# Shaping an antibody interface against MT1309

The starting design was an antibody Fv set against a mostly helical surface of MT1309, an uncharacterized protein from Mycobacterium tuberculosis.

Target sequence: AAIGLAVATAGTAGANTKDEAFIAQMESIGVTFSSPQVATQQAQLVCKKLASGETGTEIAEEVLSQTNLTTKQAAYFVVDATKAYCPQYASQLT

Starting design: VH: QVQLVQSGAEVKKPGASVKVSCKASGYTFTSYYIHWVRQAPGQGLEWMGYIKPSSGSAKYNEKFRGKATMTSDTSASTAYMELSSLRSDDTAVYYCARLDESKSAFDYWGQGTTVTVSS VL: DIVMTQSPSTLSASVGDRVTITCKASQDYGSSHAWYQQKPGKAPKLLISDKNKLQSGVPSRFSGSGSGTEFTLTISSLQPDDFATYFCQQRPVILFTFGQGTKLEIK

Co-folded model of the target and the binder:
């Protein structure tokens, strides 16, 4: 299953190792992105939704309604995106 | 006093279906998710999925997708779980439980429904 | 996959003992953590939520602690009513994962 169909190519190394780590974490559970830019955009959208007051549950349910991800993949995406890009919101995920 | 009361024990043959009910009282039914948890004989607890009564939306542990169907009837304050194509390894006690979002935990449980599948 | 491993799997103890049950998660995905008590033939009962918040009506001899991937349940002075099986739980967003259980038996 994938958020955006992706073949991630080895892009420009060193621009942001945080992005590379996040993408690798997602790939390890079967989630791929069409590009590193899409990956970071989708992860940052999670952060924007958290900042606006949405709960982790609401965000995961939205992901499930808009993608073919499994429940596990959606949950892990929300957690990993939060930890990578907006860790200050990690305590409000549940 | 919050209470979840489940339907009685069932004995089924392989290939049959069973529908377990979970009637809620003592709180606003549509304000809380109802989750289902199974426990095979001598085993631990295994989360199956939930129903959101306010919308009728259900989400499942992947292991039970296609096996379990979770629904609710808000006019009866009752959640249901149907298990299809029963096999002997579906023999278990099935619990409904209310999720308290503020606690991220199941604060009230039904008494359990034993489903036995034997030829 | 998050695997919750409880230790010990079986614990023999005497009335009055201090007992500790440990739950380790394979990954730090647990933003919240709960403990349940289950007696034979009965539904689980919530004891502790949010790693250390004691539920109403639960005796104060029960306490919880922990962070990251390791969480503990402690019973400060074991009573006869405490012999049961205990389960830990984590909630990664919309998932729920239980430990395999710890059976606490009378010595």
């Amino acid at each position: 299953a994938a958020i955006g169909l992706a073949v991630a190519t080895a892009g420009t190394a060193g621009a942001n190792t945080k992005d590379e780590a996040f993408i690798a974490q997602m790939e390890s559970i079967g989630v791929t992105f069409s590009s590193p830019q899409v990956a970071t955009q989708q992860a940052q959208l999670v952060c924007k939704k958290l900042a606006s007051g949405e709960t982790g549950t609401e965000i995961a349910e939205e992901v499930l309604s808009q993608t073919n991800l499994t429940t596990k993949q959606a949950a892990y995406f929300v957690v990993d995106a939060t930890k990578a890009y907006c860790p200050q919101y990690a305590s409000q995920l549940t | 006093q919050v209470q979840l009361v489940q339907s009685g024990a069932e004995v089924k043959k392989p290939g049959a279906s069973v529908k377990v009910s979970c009637k809620a009282s003592g709180y606003t039914f549509t304000s809380y998710y109802i989750h289902w948890v199974r426990q095979a004989p001598g085993q631990g607890l295994e989360w199956m999925g939930y129903i959101k009564p306010s919308s009728g939306s259900a989400k499942y542990n992947e292991k039970f997708r296609g096996k379990a169907t979770m629904t609710s009837d808000t006019s009866a304050s009752t959640a249901y779980m149907e298990l299809s194509s029963l096999r002997s390894d579906d023999t278990a006690v099935y619990y409904c439980a209310r999720l308290d979002e503020s606690k991220s935990a199941f604060d009230y449980w039904g008494q359990g429904t034993t489903v036995t599948v034997s030829s | 996959d998050i695997v919750m491993t409880q230790s010990p799997s079986t614990l023999s103890a005497s009335v009055g003992d201090r007992v500790t049950i440990t739950c380790k998660a394979s990954q730090d995905y647990g933003s919240s953590h709960a403990w349940y008590q289950q007696k034979p033939g009965k539904a689980p009962k919530l004891l502790i939520s949010d790693k250390n918040k004691l539920q109403s009506g639960v005796p104060s001899r029960f306490s919880g602690s922990g962070s990251g991937t390791e969480f503990t349940l402690t019973i400060s002075s074991l009573q006869p009513d405490d012999f049961a099986t205990y389960f830990c739980q984590q909630r990664p967003v919309i998932l729920f994962t239980f430990g395999q259980g710890t059976k606490l038996e009378i010595k």

All structures and outcomes were computed rather than measured, with each change judged by how a structure prediction model scored the interface. H: and L: mark the binder's heavy and light chains, and target residues have no prefix. Numbering is sequential along each chain.

In CDR-L3, L:Val93, L:Ile94 and L:Leu95 lay against the target's helices, and L:Arg91 hydrogen-bonded to Thr57. CDR-L1 reached Tyr76, Val79, Asp80 and Lys83. The heavy chain hydrogen-bonded to Glu61 through H:Tyr33 and H:Tyr50, while its framework met Thr70, Thr71 and Lys72. Each step modified the parent sequence, meaning the best design so far.

## 1. H:Glu101His, L:Ser31Leu and L:Arg91Thr

H:Glu101 grazed Thr57 and L:Ser31 grazed Thr94, whereas L:Arg91 engaged both. Computed binding went down sharply, and the model found no reliable pose. Threonine probably could not match arginine's reach, although that change was not isolated.

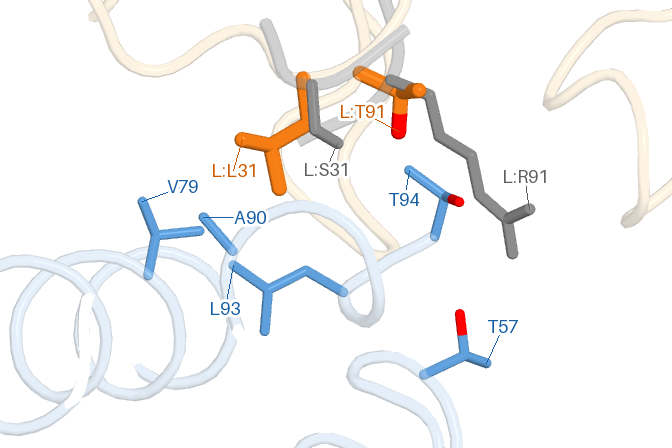
L:Ser31Leu and L:Arg91Thr near Thr57 and Thr94, with old side chains gray, new ones orange and target residues blue. Only one of the repeated predictions is pictured each time, with dashes for its possible hydrogen bonds; some don't hold up in repeat predictions, and the text doesn't count them.

## 2. L:Val93Ile, L:Ile94Phe and L:Leu95Asp

L:Val93 touched Gly56, Ala75 and Val78; L:Ile94 touched Thr57, Ala60 and Thr71; and L:Leu95 touched Thr71, Lys72, Ala75 and Tyr76. The variant was far inferior by the score, and its placement was uncertain. A bulky ring and a partly buried charge may both have disrupted this hydrophobic stretch.

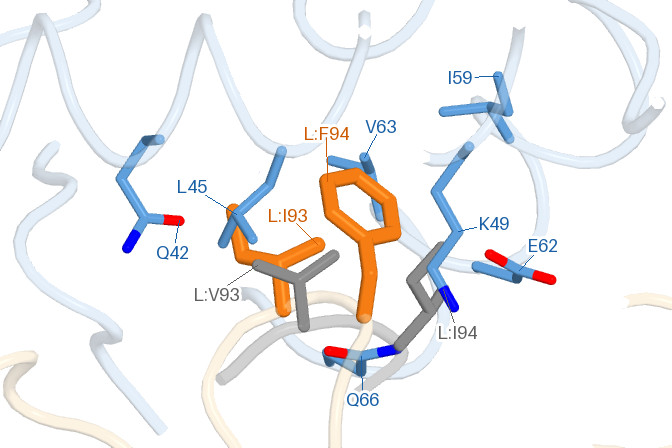
L:Val93Ile and L:Ile94Phe, with the old binder overlaid on the new pose, near Leu45, Ile59 and Val63.

## 3. L:Ser31Trp and L:Val93Leu

L:Ser31 only brushed Thr94, while L:Val93 sat against Gly56, Ala75 and Val78. Predicted binding was reduced. Yet tryptophan covered Val79, Lys83, Ala90, Leu93 and Thr94, and leucine added Val79 and Leu93. The extra bulk may have shifted the binder, since packing was lost between H:Tyr33 and Glu61 and between L:Tyr29 and Tyr76.

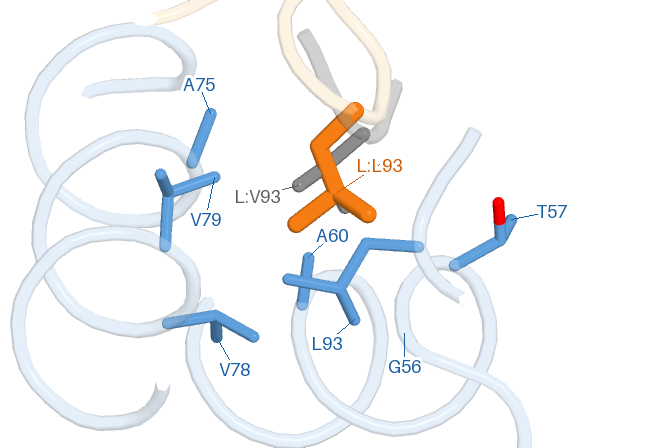
L:Val93Leu among Gly56, Ala75, Val78 and Val79.

## 4. H:Tyr33Phe, L:Tyr29His and L:Ile94Trp

H:Tyr33 hydrogen-bonded to Glu61, L:Tyr29 met Tyr76, Val79 and Asp80, and L:Ile94 rested on Thr57, Ala60 and Thr71. The combination was predicted to be severely damaging, with no dependable pose. The lost tyrosine hydroxyls or crowding by tryptophan could have been responsible.

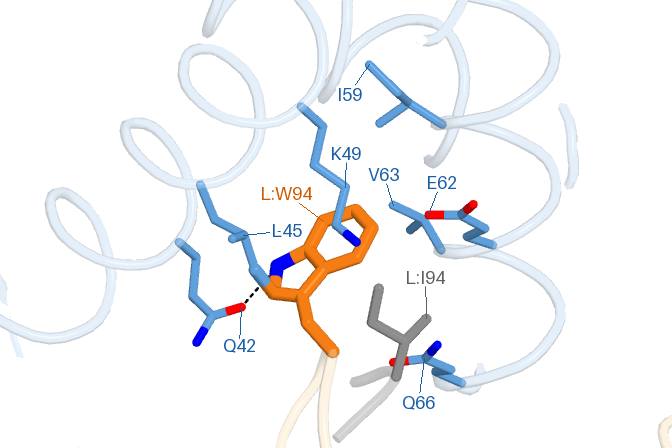
L:Ile94Trp, with the old binder overlaid on the new pose, near Leu45, Ile59 and Val63.

## 5. H:Ser104Tyr, L:Asp28Thr and L:Ser32Leu

Both serines skimmed Thr94, and L:Asp28 hydrogen-bonded to Lys83 through its backbone. This design was predicted to bind much worse and could not be placed confidently. Perhaps two larger side chains did not fit beside Thr94.

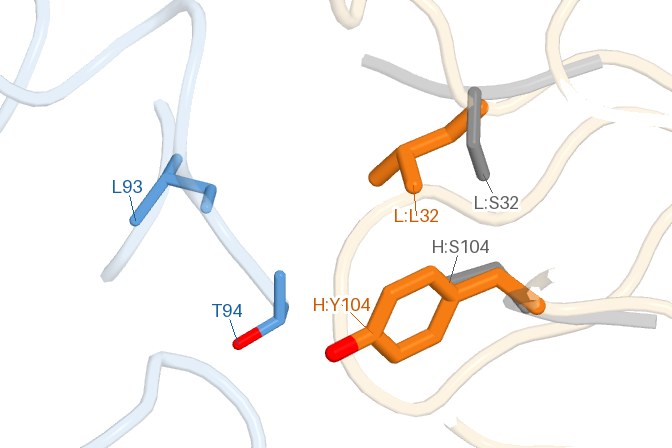
H:Ser104Tyr and L:Ser32Leu beside Leu93 and Thr94.

## 6. L:His33Leu and L:Ile94Leu

L:His33 had no consistent target contact, while L:Ile94 met Thr57, Ala60 and Thr71. Computed binding went down. With no trustworthy pose, contacts could not explain why, though the histidine may have supported the surrounding loops.

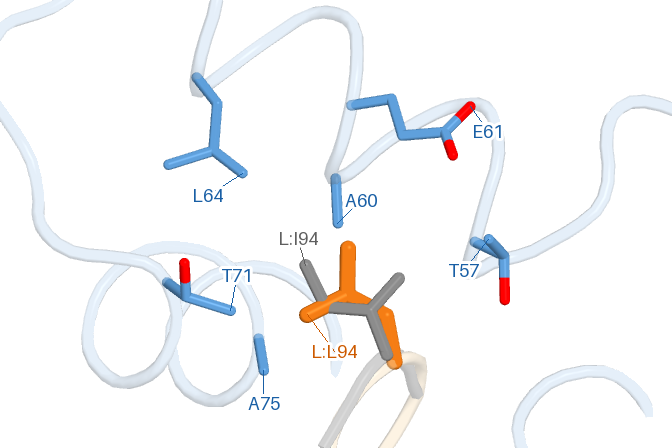
L:Ile94Leu near Thr57, Ala60 and Thr71.

## 7. H:Lys52Arg, L:Ser32His and L:Val93Ile

H:Lys52 scarcely reached Glu61, L:Ser32 brushed Thr94, and L:Val93 lay on Gly56, Ala75 and Val78. The result was inferior by the score, so the starting design remained the parent sequence. The pose was unresolved, but all three side chains had grown, making crowding a possibility.

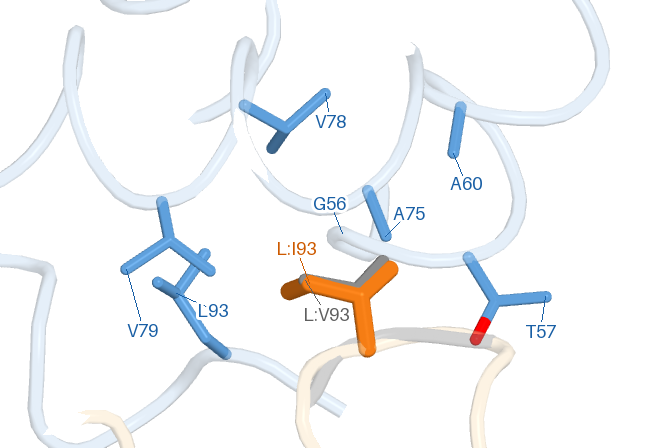
L:Val93Ile near Gly56, Ala75 and Val78.

## 8. L:Pro92Leu and L:Ile94Leu

L:Pro92 made marginal contact with Ala75, and L:Ile94 touched Thr57, Ala60 and Thr71. Predicted binding was improved, and both changes were carried forward. L:Leu92 packed against Tyr76 and Val79, while L:Ile2 and L:Leu95 lost their packing on Tyr76. L:Leu94 kept Ala60 and Thr71. Because L:Ile94Leu also appeared in step 6, replacing proline was the likelier source of the gain, perhaps by freeing the backbone.

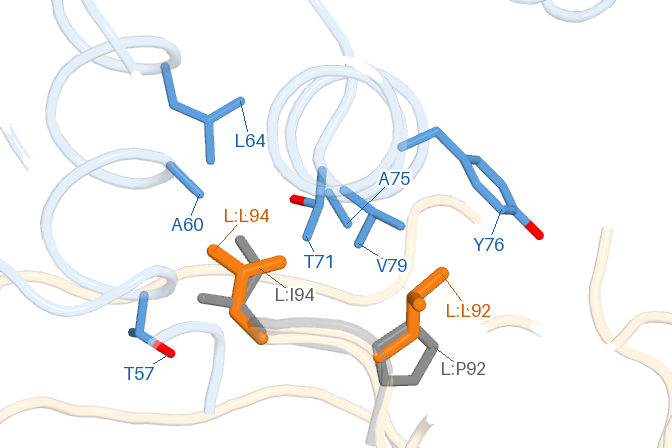
L:Pro92Leu and L:Ile94Leu with Ala60, Thr71, Tyr76 and Val79.

## 9. H:Ser104Asn

This CDR-H3 serine lay just within reach of Thr94. Predicted binding was essentially unchanged, and the change was not kept. Asparagine rested against Thr94, but this small polar contact apparently added little.

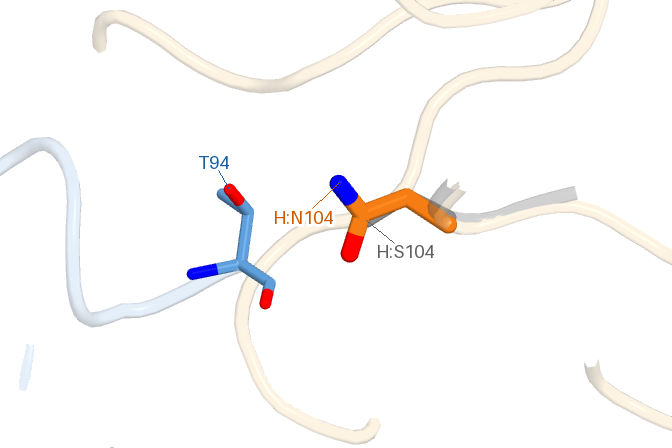
H:Ser104Asn beside Thr94.

## 10. L:Leu92Val

L:Leu92 had been lying against Tyr76 and Val79. Computed binding went up, and valine entered the parent sequence. It only grazed Ala75 and Val79, so its own contacts did not explain the gain. L:Ile2 regained its packing on Tyr76, possibly because the smaller side chain left room.

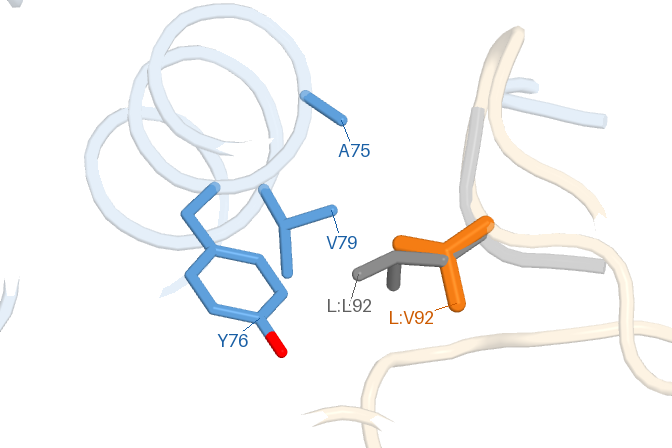
L:Leu92Val near Ala75, Tyr76 and Val79.

## 11. L:Gly30Phe, L:Val92Leu and L:Leu94Ile

L:Gly30 had no stable contact, L:Val92 skimmed Ala75 and Val79, and L:Leu94 touched Ala60, Thr71 and Ala75. The variant was superior by the score and became the parent sequence.

L:Phe30 covered Thr82, Lys83, Ala90 and Leu93, and nearby L:Gln27 gained a hydrogen bond to Lys83. L:Leu92 met Ala75, Tyr76 and Val79, while L:Ile94 recovered Thr57. Burying nonpolar surface under the new ring plausibly helped, although none of the three changes was isolated here.

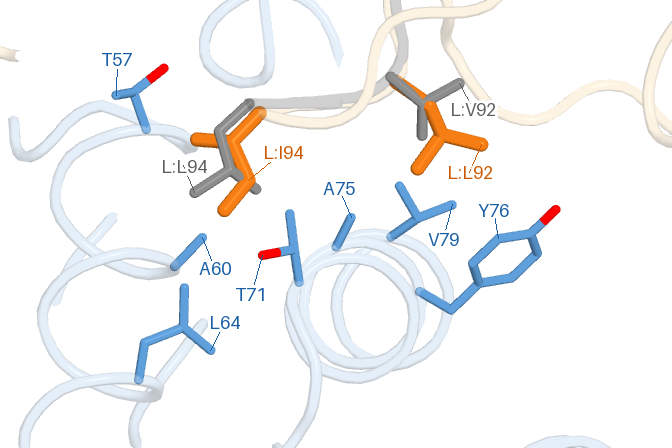
L:Val92Leu and L:Leu94Ile with Thr57, Ala60, Tyr76 and Val79.

## 12. H:Tyr33Asp, L:Tyr29Phe and L:Phe30Leu

H:Tyr33 hydrogen-bonded to Glu61, L:Tyr29 touched Tyr76 and Val79, and L:Phe30 covered the patch around Ala90. The set was predicted to be tolerated, with no clear gain, and was not retained. L:Leu30 held the same patch and picked up Val79, which L:Phe29 had lost. H:Asp33 put a negative charge beside Glu61, perhaps offset by a new salt bridge from H:Lys52 to that glutamate.

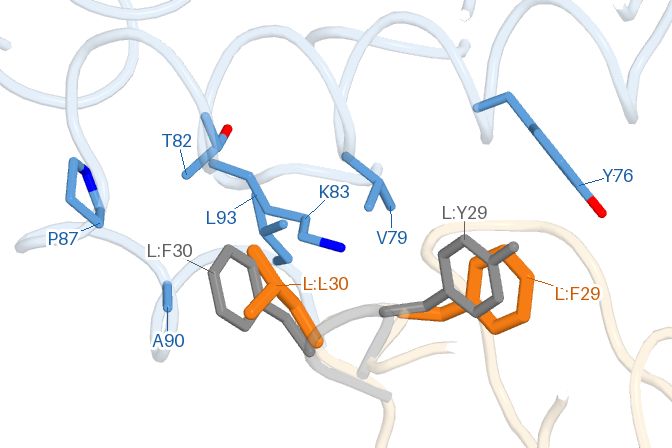
L:Tyr29Phe and L:Phe30Leu near Tyr76, Val79, Lys83 and Ala90.

## 13. L:Tyr29Phe and L:Ser32Arg

L:Tyr29 lay across Tyr76 and Val79, and L:Ser32 lightly touched Thr94. The design was predicted to bind worse and was set aside. Arginine hydrogen-bonded to the Thr94 backbone, but L:Phe29 kept only Tyr76, and L:Phe30 traded Thr82 for Val79. Since step 12 accommodated L:Tyr29Phe, the long arginine was the likelier cause.

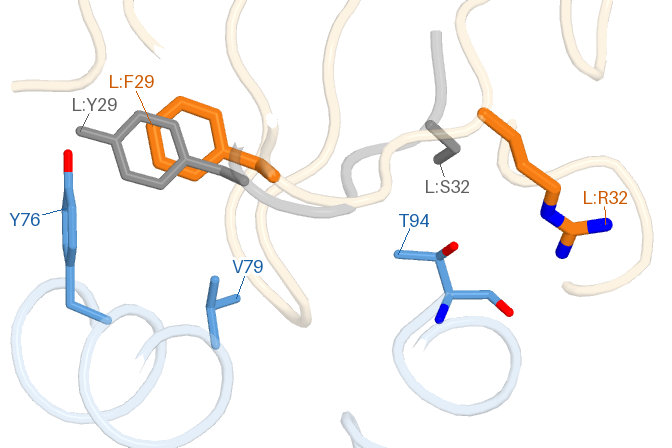
L:Tyr29Phe and L:Ser32Arg with Tyr76, Val79 and Thr94.

## 14. H:Lys59Leu, L:Val93Ile and L:Leu95Trp

H:Lys59 touched Leu64, L:Val93 met Gly56, Ala75 and Val78, and L:Leu95 rested on Lys72. Computed binding stayed about level, and the parent sequence stood. H:Leu59 and L:Trp95 each added Thr71, while L:Ile93 exchanged Ala75 for Val79 and Leu93. Losses elsewhere, including the hydrogen bond from H:Tyr33 to Glu61, may have cancelled these gains.

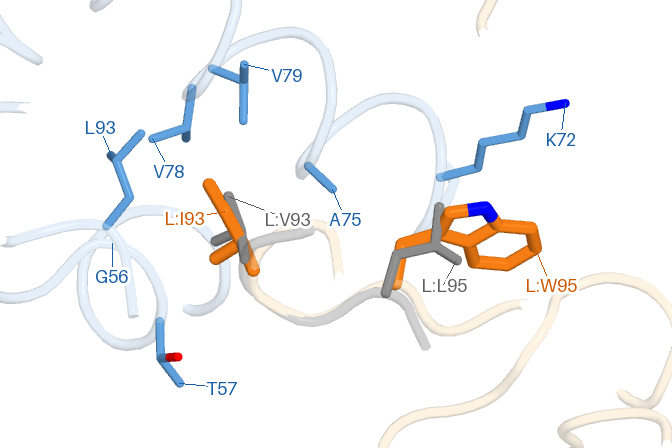
L:Val93Ile and L:Leu95Trp near Gly56, Lys72, Val78 and Val79.

## What the target wants from a binder

The best design came from step 11: VH: QVQLVQSGAEVKKPGASVKVSCKASGYTFTSYYIHWVRQAPGQGLEWMGYIKPSSGSAKYNEKFRGKATMTSDTSASTAYMELSSLRSDDTAVYYCARLDESKSAFDYWGQGTTVTVSS VL: DIVMTQSPSTLSASVGDRVTITCKASQDYFSSHAWYQQKPGKAPKLLISDKNKLQSGVPSRFSGSGSGTEFTLTISSLQPDDFATYFCQQRLVILFTFGQGTKLEIK

It was predicted to bind far better than the start, with a confidently modelled interface, yet differed only by L:Gly30Phe and L:Pro92Leu.

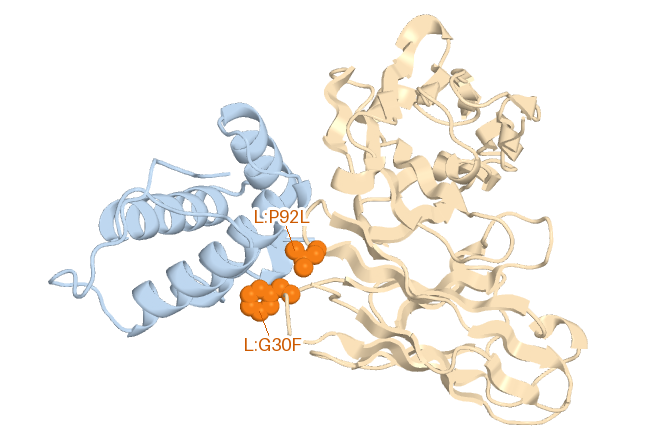
The final complex, with the target pale blue, the binder pale orange, and L:Gly30Phe and L:Pro92Leu as orange spheres.

The predictions favored an aliphatic CDR-L3 against the helices, with leucine or valine replacing L:Pro92, followed by L:Val93, isoleucine or leucine at L:94, and L:Leu95. They also favored a hydrophobic side chain at L:30, phenylalanine or possibly leucine, over Thr82, Lys83, Ala90 and Leu93. Around this core, the best design kept L:Tyr29 on Tyr76 and Val79, along with hydrogen bonds from L:Arg91 to Thr57, CDR-L1 to Lys83, and the heavy-chain tyrosines to Glu61.

The predictions disfavored designs with larger residues at L:31 or L:32, aromatics at L:94, aspartate at L:95 or threonine at L:91, although each was tried only alongside other changes. Extra contacts alone did not reliably improve predicted binding.